Q: What surface does this antibody Fv cover on its target, a Bacillus late competence development protein of the ComFB family?

A: It covers a mostly helical face and an adjoining loop, where polar side chains lie beside a hydrophobic patch. All structures here, and every gain, loss or tie in binding, are computed estimates rather than measurements.

Q: The target sequence is: MLVNAKEAVMEELFNQYIDQLNMSCLCSRCKEDVLALALNAVKPKYVTDKSKLAYIKAELVDKQKNTSMLVTLAEAARRVNENPHCEQHKKGRG

The starting Fv is: VH: EVQLVESGGGLVQPGGSLRLSCAASGFTLSRYAMSWVRQAPGKGPEWVANIKAGGDRTHYVDSVKGRFTISRDNAKNSLYLQMNSLRAEDTAVYYCARESRFITYFDYWGQGTLVTVSS VL: DIQMTQSPSSLSASVGDRVTVTCRASEFIILFLNWYQQKPGKAPKVLIYAANRLESGVPSRFSGSGSGTDFTLTISSLQPEDFATYYCQQTVKYPWTFGQGTKLEIK

Structure prediction before any mutation:
Amino acid sequence: MLVNAKEAVMEELFNQYIDQLNMSCLCSRCKEDVLALALNAVKPKYVTDKSKLAYIKAELVDKQKNTSMLVTLAEAARRVNENPHCEQHKKGRG
Amino acid sequence: EVQLVESGGGLVQPGGSLRLSCAASGFTLSRYAMSWVRQAPGKGPEWVANIKAGGDRTHYVDSVKGRFTISRDNAKNSLYLQMNSLRAEDTAVYYCARESRFITYFDYWGQGTLVTVSS
Amino acid sequence: DIQMTQSPSSLSASVGDRVTVTCRASEFIILFLNWYQQKPGKAPKVLIYAANRLESGVPSRFSGSGSGTDFTLTISSLQPEDFATYYCQQTVKYPWTFGQGTKLEIK
């Protein structure tokens, strides 16, 4: 299998720190927009070995080692908060 | 010019009730998480409660759970704190504070309103 | 609850001095550490957020450092308007908690 180990980690960070991100809209589109922006702003960590995936995920969720990913996630959330593109905001942007 | 103006403080007996208001201007209240923070005389600030922008999620410090209710009225651009069963230890200046939309901190505070609970 | 312990509780210093204030969290708080300044009769004002980020409009003589549990606020050259009480705050885990404060007085 080919997988970017940072996808699951970034989603886990989003869910863990959702209150600190202070998003104005929590719909699935806004969540996906945040995750896409954050993942595009970090170097991907592709792995093909399932045992390496578990190890890398454990290392990346280490609070001391995930500070830069968390900052990137927070910056992505701020951008989505400023210009949301979800269906609700498309209707309200009139 | 972001502004937050608290009102509704005063002197009340133990067991009484008060409703604090915070009128917001210069921003759309519904797009921000909002907090109440209190500061007893001679003491540091104590976070009391918040209400998040993405829904009606609310959080409270344990000492006020079941007695205080945070709410907002988006049409009036106002935040409220309903305080019931007041105790002497609730005596403080109560601040309305806006939570930032980038890693939570309080970027704007009101001037505060004094609540005194004494018999 | 996460306890925030500041030291020193009070500090006397002269204009032009370099001052440091420390803040220790009882649990790991990553970078969710903020610093506020409060003058008598006024609401607190944020100086530093996310451990080391300077709020817009705050003079560059203020800086923050640290991560995890140990954090420092530094004022590189004290000015007369810097005499105030300083509070740290964590926002990683409810309830959000503040330190007990460090009062900075003119010598």

How are the residues named?

A: Numbering is sequential along each chain, not by an antibody scheme. Binder residues carry HC or LC, for heavy or light chain, and unprefixed residues are the target's. Each candidate is built on and compared with the template, the best design so far.

Q: LC I30, in CDR-L1, packs against Y17 and L70. Does LC I30N gain or lose affinity?

A: It gains predicted affinity and becomes the template. The asparagine hydrogen-bonds to Y17, which suggests that this spot rewards a polar partner for the tyrosine. Elsewhere, a hydrogen bond to N81 passes from HC R31 to the backbone of HC R101, and LC Y94 loses its packing on D19.

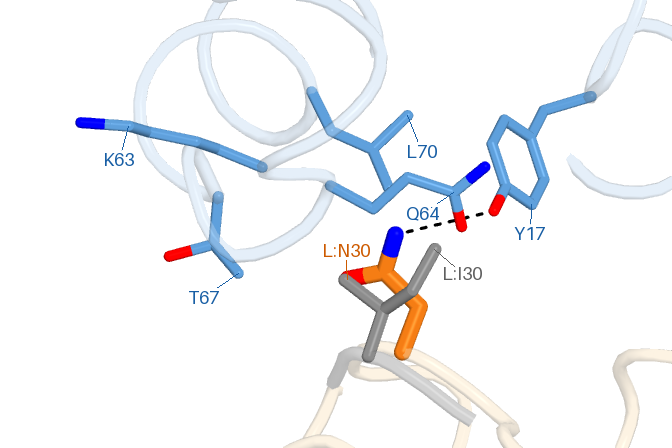
LC I30N beside Y17, T67 and L70, with the old side chain gray, the new one orange and target residues blue. Each close-up shows one of several predicted models, with close polar atoms joined by dashes; the description keeps to bonds found in a majority of the models.

Q: HC I103, in CDR-H3, rests against A74. What is the expected effect of HC I103V?

A: It is expected to diminish binding. Valine only grazes Q20 and A74. Being one carbon shorter, it probably leaves this hydrophobic contact underfilled.

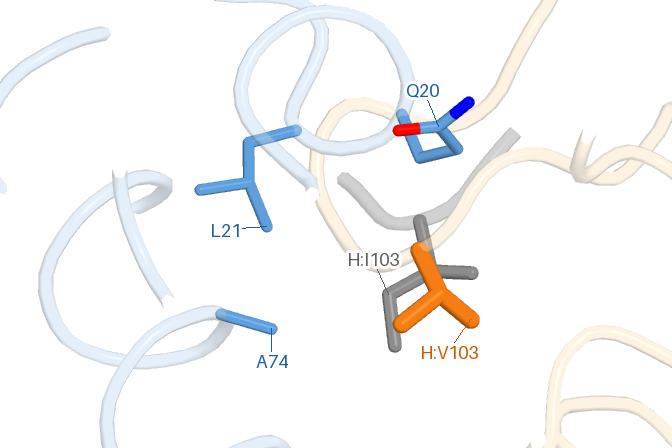
HC I103V with Q20, L21 and A74.

Q: HC R31 in CDR-H1 brushes S24, HC F102 in CDR-H3 lies across A74, E75 and R78, and the backbone of LC V92 in CDR-L3 bonds to Q20. How do HC R31H, HC F102L and LC V92Q together affect binding strength?

A: Predicted binding strength decreases. The histidine makes no lasting contact, the leucine no longer reaches R78, and the glutamine keeps the backbone bond. Losing the broad aromatic ring may matter, but no change is isolated.

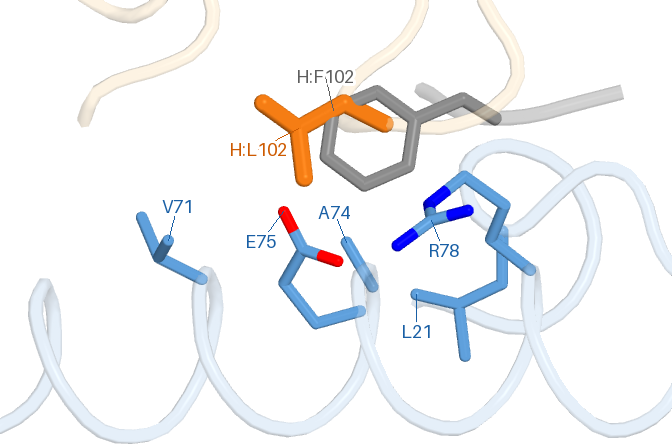
HC F102L with A74, E75 and R78.

Q: HC A33, in CDR-H1, just reaches N22. How does affinity fare with HC A33T?

A: The candidate loses predicted affinity. Threonine adds a hydrogen bond to N22, while the backbone bond from HC R101 to N81 disappears. N22 already has several partners, so a branched side chain may crowd it at a cost that outweighs the new bond.

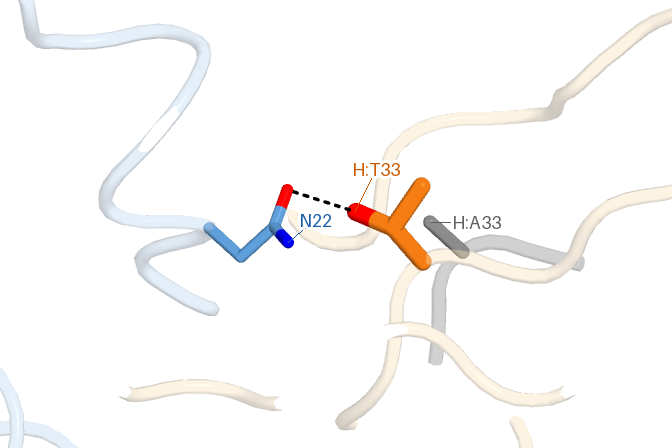
HC A33T next to N22.

Q: LC F32, in CDR-L1, sits against Y17, Q20 and L70. What should LC F32L do to binding?

A: It is expected to enhance binding, and it is carried forward. Leucine keeps Y17 and Q20 but gives up L70. Meanwhile HC K52 gains a salt bridge to D19, LC Y94 a hydrogen bond to D19, and LC T91 a backbone bond to Q20. The smaller side chain may let these polar partners settle closer.

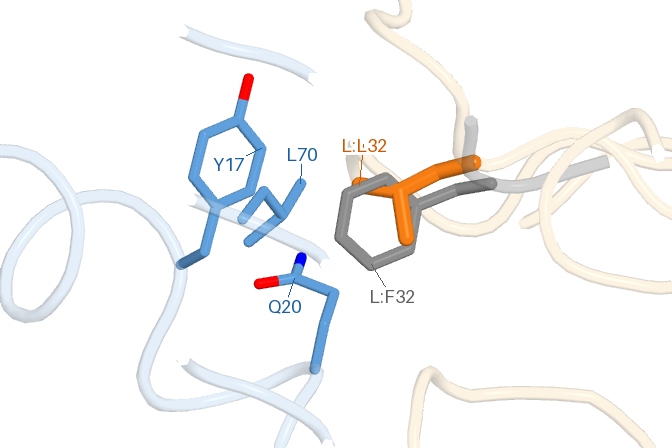
LC F32L with Y17, Q20 and L70.

Q: In CDR-L1, LC F28 packs against K63, and LC N30 now bonds to Y17 and T67. In CDR-L2, LC R53 forms a salt bridge with E75. What is the impact of LC F28W, LC N30F and LC R53P together?

A: Predicted binding strength falls sharply, and the Fv cannot be placed on the target with confidence. The changes add bulk, remove an amide and a charge, and introduce a backbone-restricting proline. Any of these could be responsible.

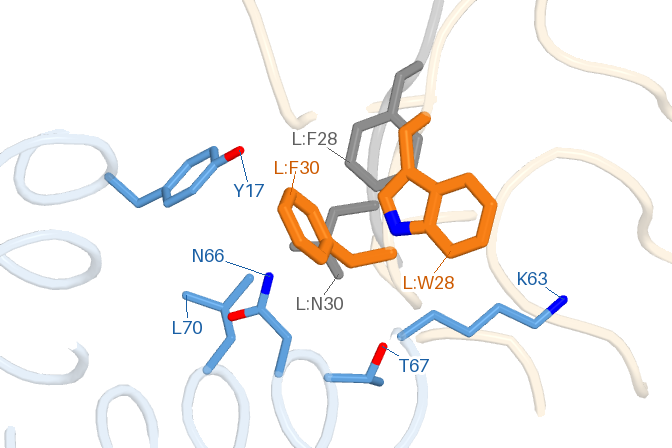
LC N30F and LC F28W with Y17, K63, T67 and L70.

Q: LC N30 leans on Y17 besides bonding to it and T67. Does LC N30D gain or lose affinity?

A: It loses a great deal of predicted affinity. Aspartate retains both contacts with Y17 but not the bond to T67. It has nearly the shape of asparagine, so the likely costs are losing the amide's hydrogen-bond donor and partly burying a charge near L70.

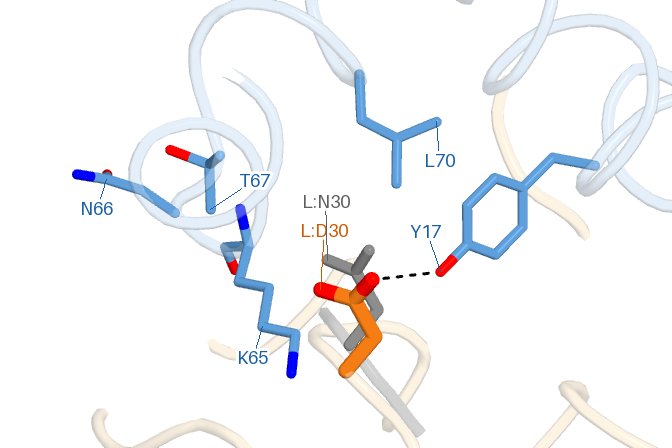
LC N30D with Y17, N66, T67 and L70.

Q: In this template, HC R31 bonds to the backbone of N81, HC R101 in CDR-H3 packs against N81, and LC V92 bonds to Q20 through its backbone. What is expected from HC R31K, HC R101Q and LC V92L?

A: They are expected to have essentially no effect, so the template stays. The lysine only skims S24, the glutamine still meets N81, and the leucine keeps the backbone bond while adding packing on Y17. HC I103 reaches L70, but LC T91 loses its bond to Q20. Gains and losses may cancel.

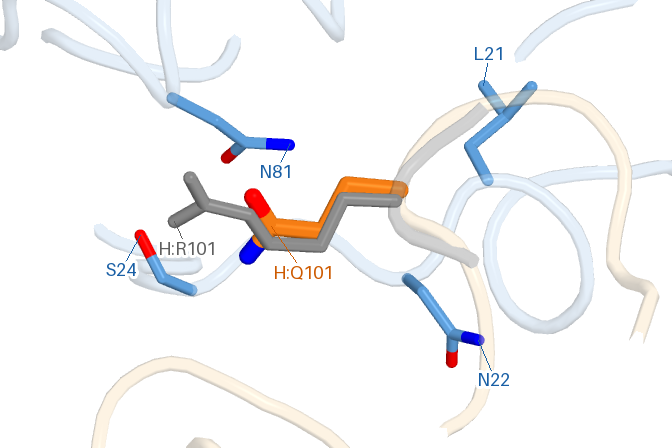
HC R101Q with N22, S24 and N81.

Q: What does HC R101Q do alone, replacing the arginine that lies against N81?

A: Predicted binding strength is about the same, and the change is not kept. Glutamine preserves that packing and adds a hydrogen bond to S24, while HC I103 again reaches L70. The positive charge seems dispensable.

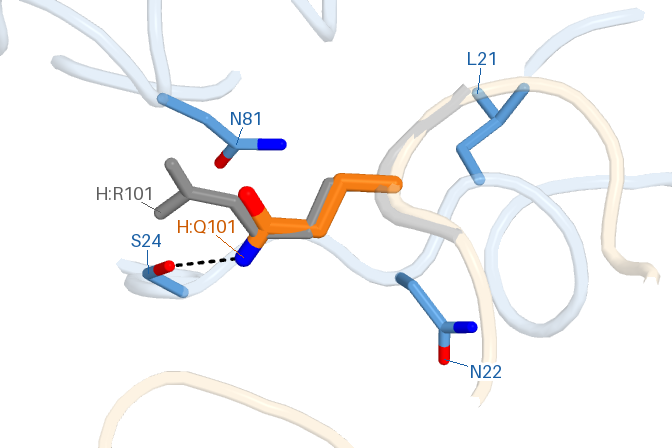
HC R101Q on its own, with S24 and N81.

Q: HC G55, in CDR-H2, has no stable contact with the target. Does HC G55D shift affinity either way?

A: No, predicted affinity is conserved, and the template stands. The aspartate meets L26 and the backbone of HC R31 bonds to S24, but D19 loses its salt bridge with HC K52 and its contacts with LC Y94. It looks like an even trade.

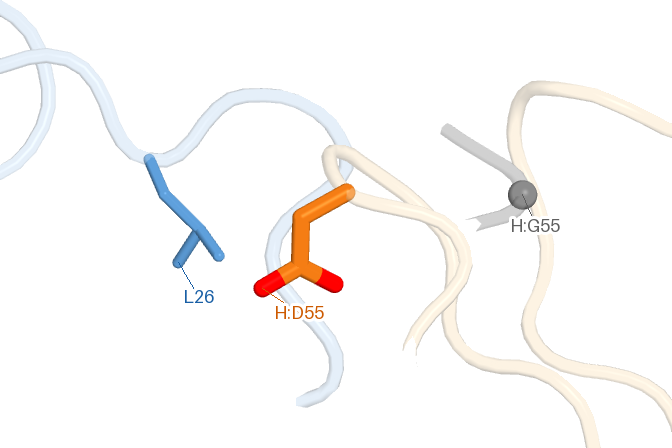
HC G55D near L26, with the old binder laid onto the new pose.

Q: What is the expected effect of HC A33D, at the alanine that lightly touches N22?

A: It is expected to diminish binding severely, and no reliable pose emerges. With no contacts to inspect, one can only infer that a larger, charged group fits poorly near N22 and its acidic partner HC E99.

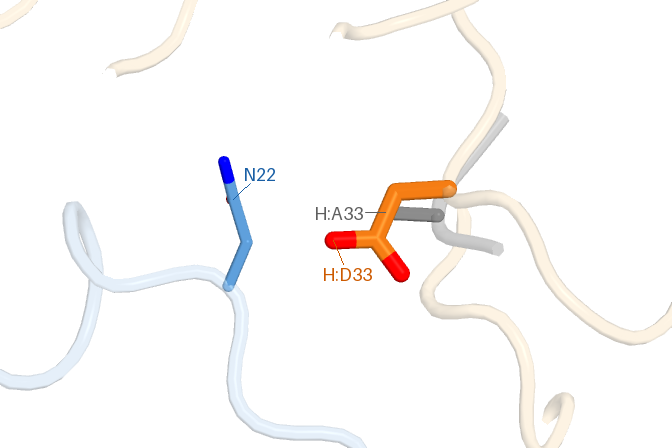
HC A33D beside N22.

Q: LC Y49, a framework residue, grazes R78. How does LC Y49F affect binding strength?

A: Predicted binding strength is essentially unaffected, and the tyrosine stays. Phenylalanine has no persistent target contact, so the hydroxyl probably contributes little.

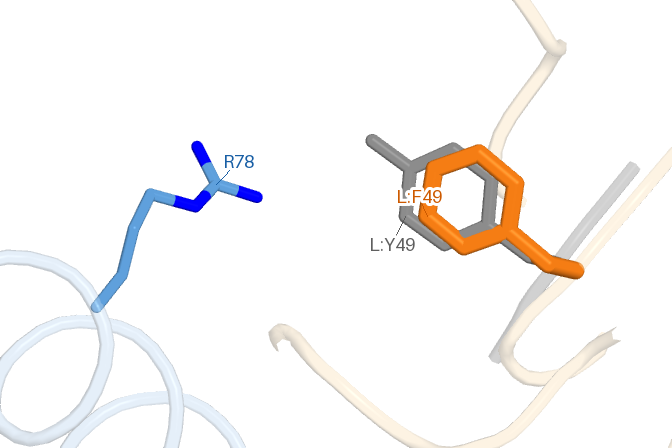
LC Y49F near R78.

Q: LC T91, in CDR-L3, bonds to Q20 through its backbone. Does LC T91E gain or lose affinity?

A: It loses predicted affinity heavily. The backbone bond survives, but HC T104 loses a hydrogen bond to Q20, LC L32 moves from Q20 to L70, and LC L31 loses L70. A long, charged side chain probably disturbs the pocket that the two chains form around Q20.

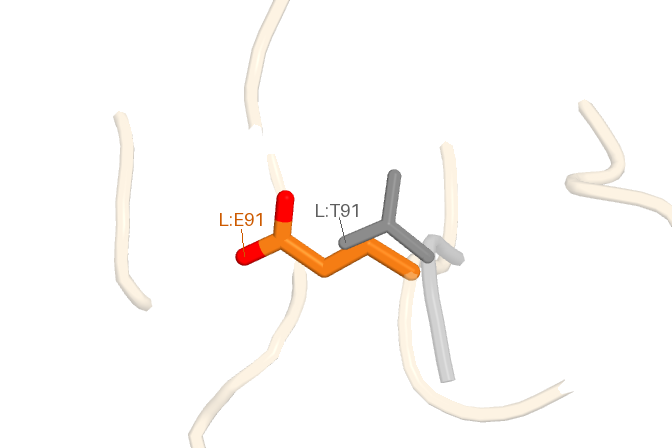
LC T91E, with no target residue close enough to be drawn.

Q: HC G54 in CDR-H2 makes no regular contact, HC R101 packs against N81, and HC I103 against A74. What should HC G54A, HC R101Q and HC I103L do together?

A: They are expected to enhance binding, and all three enter the template. The leucine spans L70 and A74, the glutamine stays on N81, and the alanine remains out of contact. LC N30 gains a bond to N66, while HC T104 loses one to N22. Since HC R101Q is neutral alone, better hydrophobic filling by leucine or loop stiffening by alanine is plausible, but the two cannot be separated.

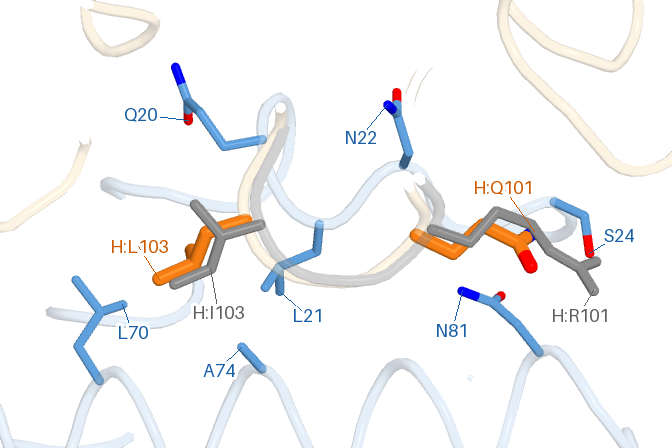
HC R101Q and HC I103L with L70, A74 and N81.

Q: HC T104, in CDR-H3, hydrogen-bonds to the backbone of Q20. LC N30 bonds to Y17 and N66 and packs on Y17 and L70, while LC L32 touches Y17 and Q20. What is the impact of HC T104A, LC N30V and LC L32W?

A: Predicted binding strength drops steeply. The alanine merely rests on Q20, the valine touches only K63, and the tryptophan keeps Y17 and Q20. HC Q101 also loses N81, and HC L103 loses L70. Missing hydrogen bonds and added bulk may both contribute.

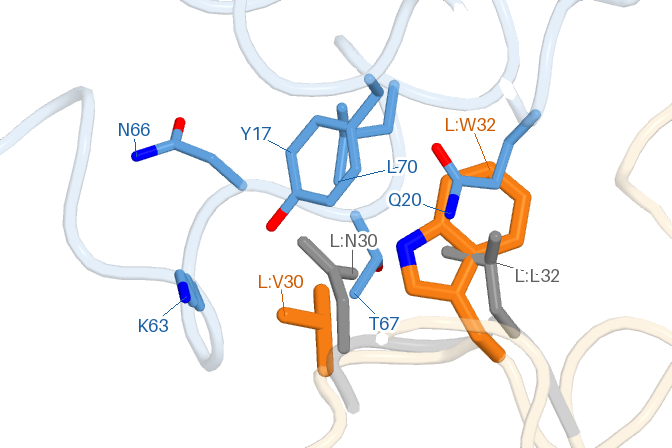
LC N30V and LC L32W with Y17, Q20, K63 and N66.

Q: HC A33 still makes only glancing contact with N22. What happens to affinity with HC A33L?

A: The candidate loses much of its predicted affinity. Leucine packs against N22, but HC K52 and HC E99 lose their bonds to it, and HC K52 also lets go of the D19 backbone. Threonine, aspartate and leucine differ chemically yet all fare worse than alanine, which points to a lack of room.

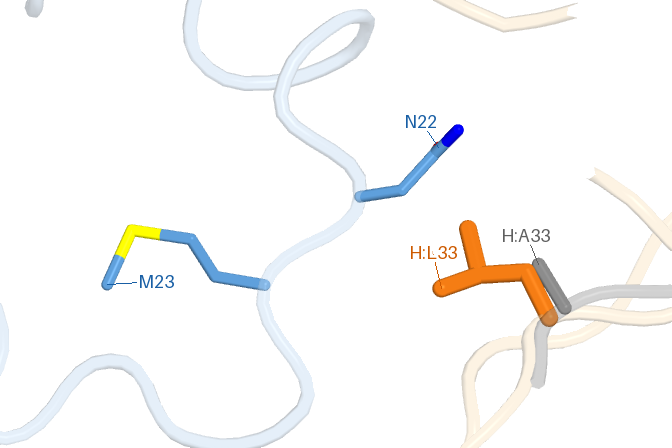
HC A33L with N22 and M23.

Q: HC R31 bonds to the N81 backbone, LC R53 pairs with E75, and the LC V92 backbone bonds to Q20. What is expected from HC R31K, LC R53H and LC V92L?

A: No real effect on binding is expected, and none is adopted. The lysine brushes S24, the histidine trades the salt bridge for packing on V71, and the leucine adds Y17 while keeping its backbone bond. LC N30 loses L70. The salt bridge seems replaceable, at least in this combination.

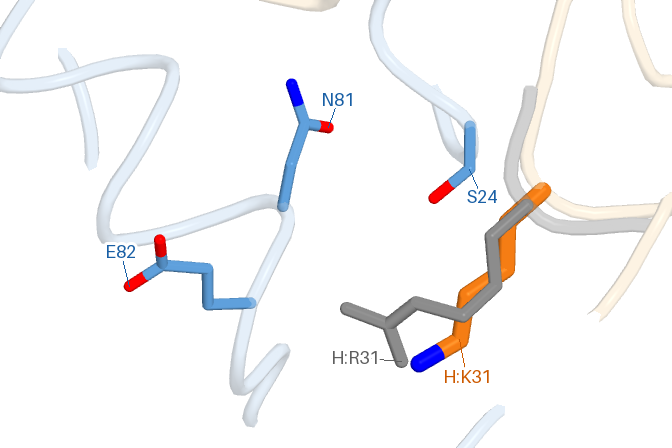
HC R31K with S24, N81 and E82.

Q: HC F102 now covers A74 and E75. How does HC F102Y affect binding strength?

A: Predicted binding strength is practically unchanged, so phenylalanine remains. Tyrosine also reaches R78, and HC T104 regains its bond to N22, without clear benefit. The shared ring probably does most of the work.

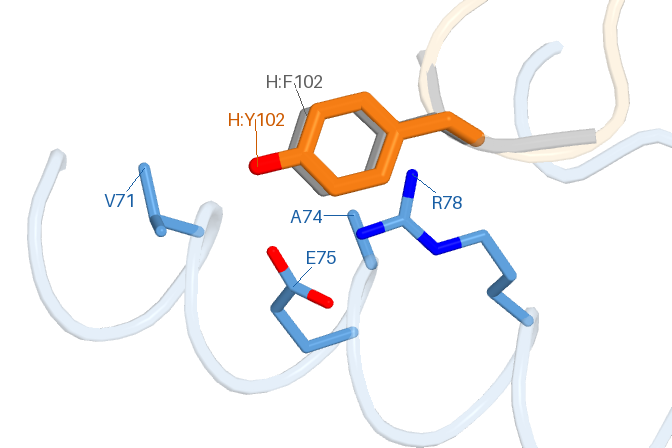
HC F102Y with A74, E75 and R78.

Q: Which design is best overall?

A: It is the template carrying LC I30N, LC F32L, HC G54A, HC R101Q and HC I103L. It is predicted to bind far better than the starting Fv, with moderate confidence in the modelled interface.

Its sequence is: VH: EVQLVESGGGLVQPGGSLRLSCAASGFTLSRYAMSWVRQAPGKGPEWVANIKAAGDRTHYVDSVKGRFTISRDNAKNSLYLQMNSLRAEDTAVYYCARESQFLTYFDYWGQGTLVTVSS VL: DIQMTQSPSSLSASVGDRVTVTCRASEFINLLLNWYQQKPGKAPKVLIYAANRLESGVPSRFSGSGSGTDFTLTISSLQPEDFATYYCQQTVKYPWTFGQGTKLEIK

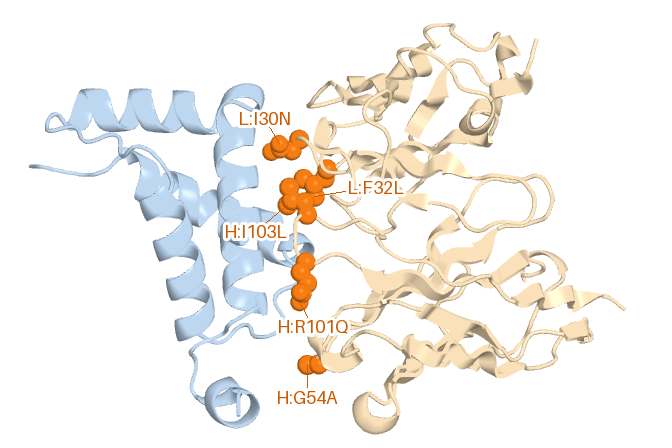
The whole final complex, with the target pale blue, the binder pale orange and side chains that differ from the start as orange spheres.

Q: What does this target want from a binder?

A: The predictions favor an intact polar network around D19, Q20 and N22. HC K52, HC R57 and LC Y94 engage D19, while HC K52, HC E99 and the HC S100 backbone hold N22. Q20 bonds to HC T104 and the backbones of LC T91 and LC V92.

Beside Y17, they favor a neutral amide at LC 30 and leucine over phenylalanine at LC 32. The helix bearing L70, A74 and E75 appears to suit a hydrophobic side chain larger than valine at HC 103 and an aromatic ring at HC 102. HC 55, HC 101 and LC 49 tolerate the replacements tried.

They argue against enlarging HC A33, against acidic side chains at LC 30 or LC 91, and against adding a contact at the expense of the hydrogen bonds around it.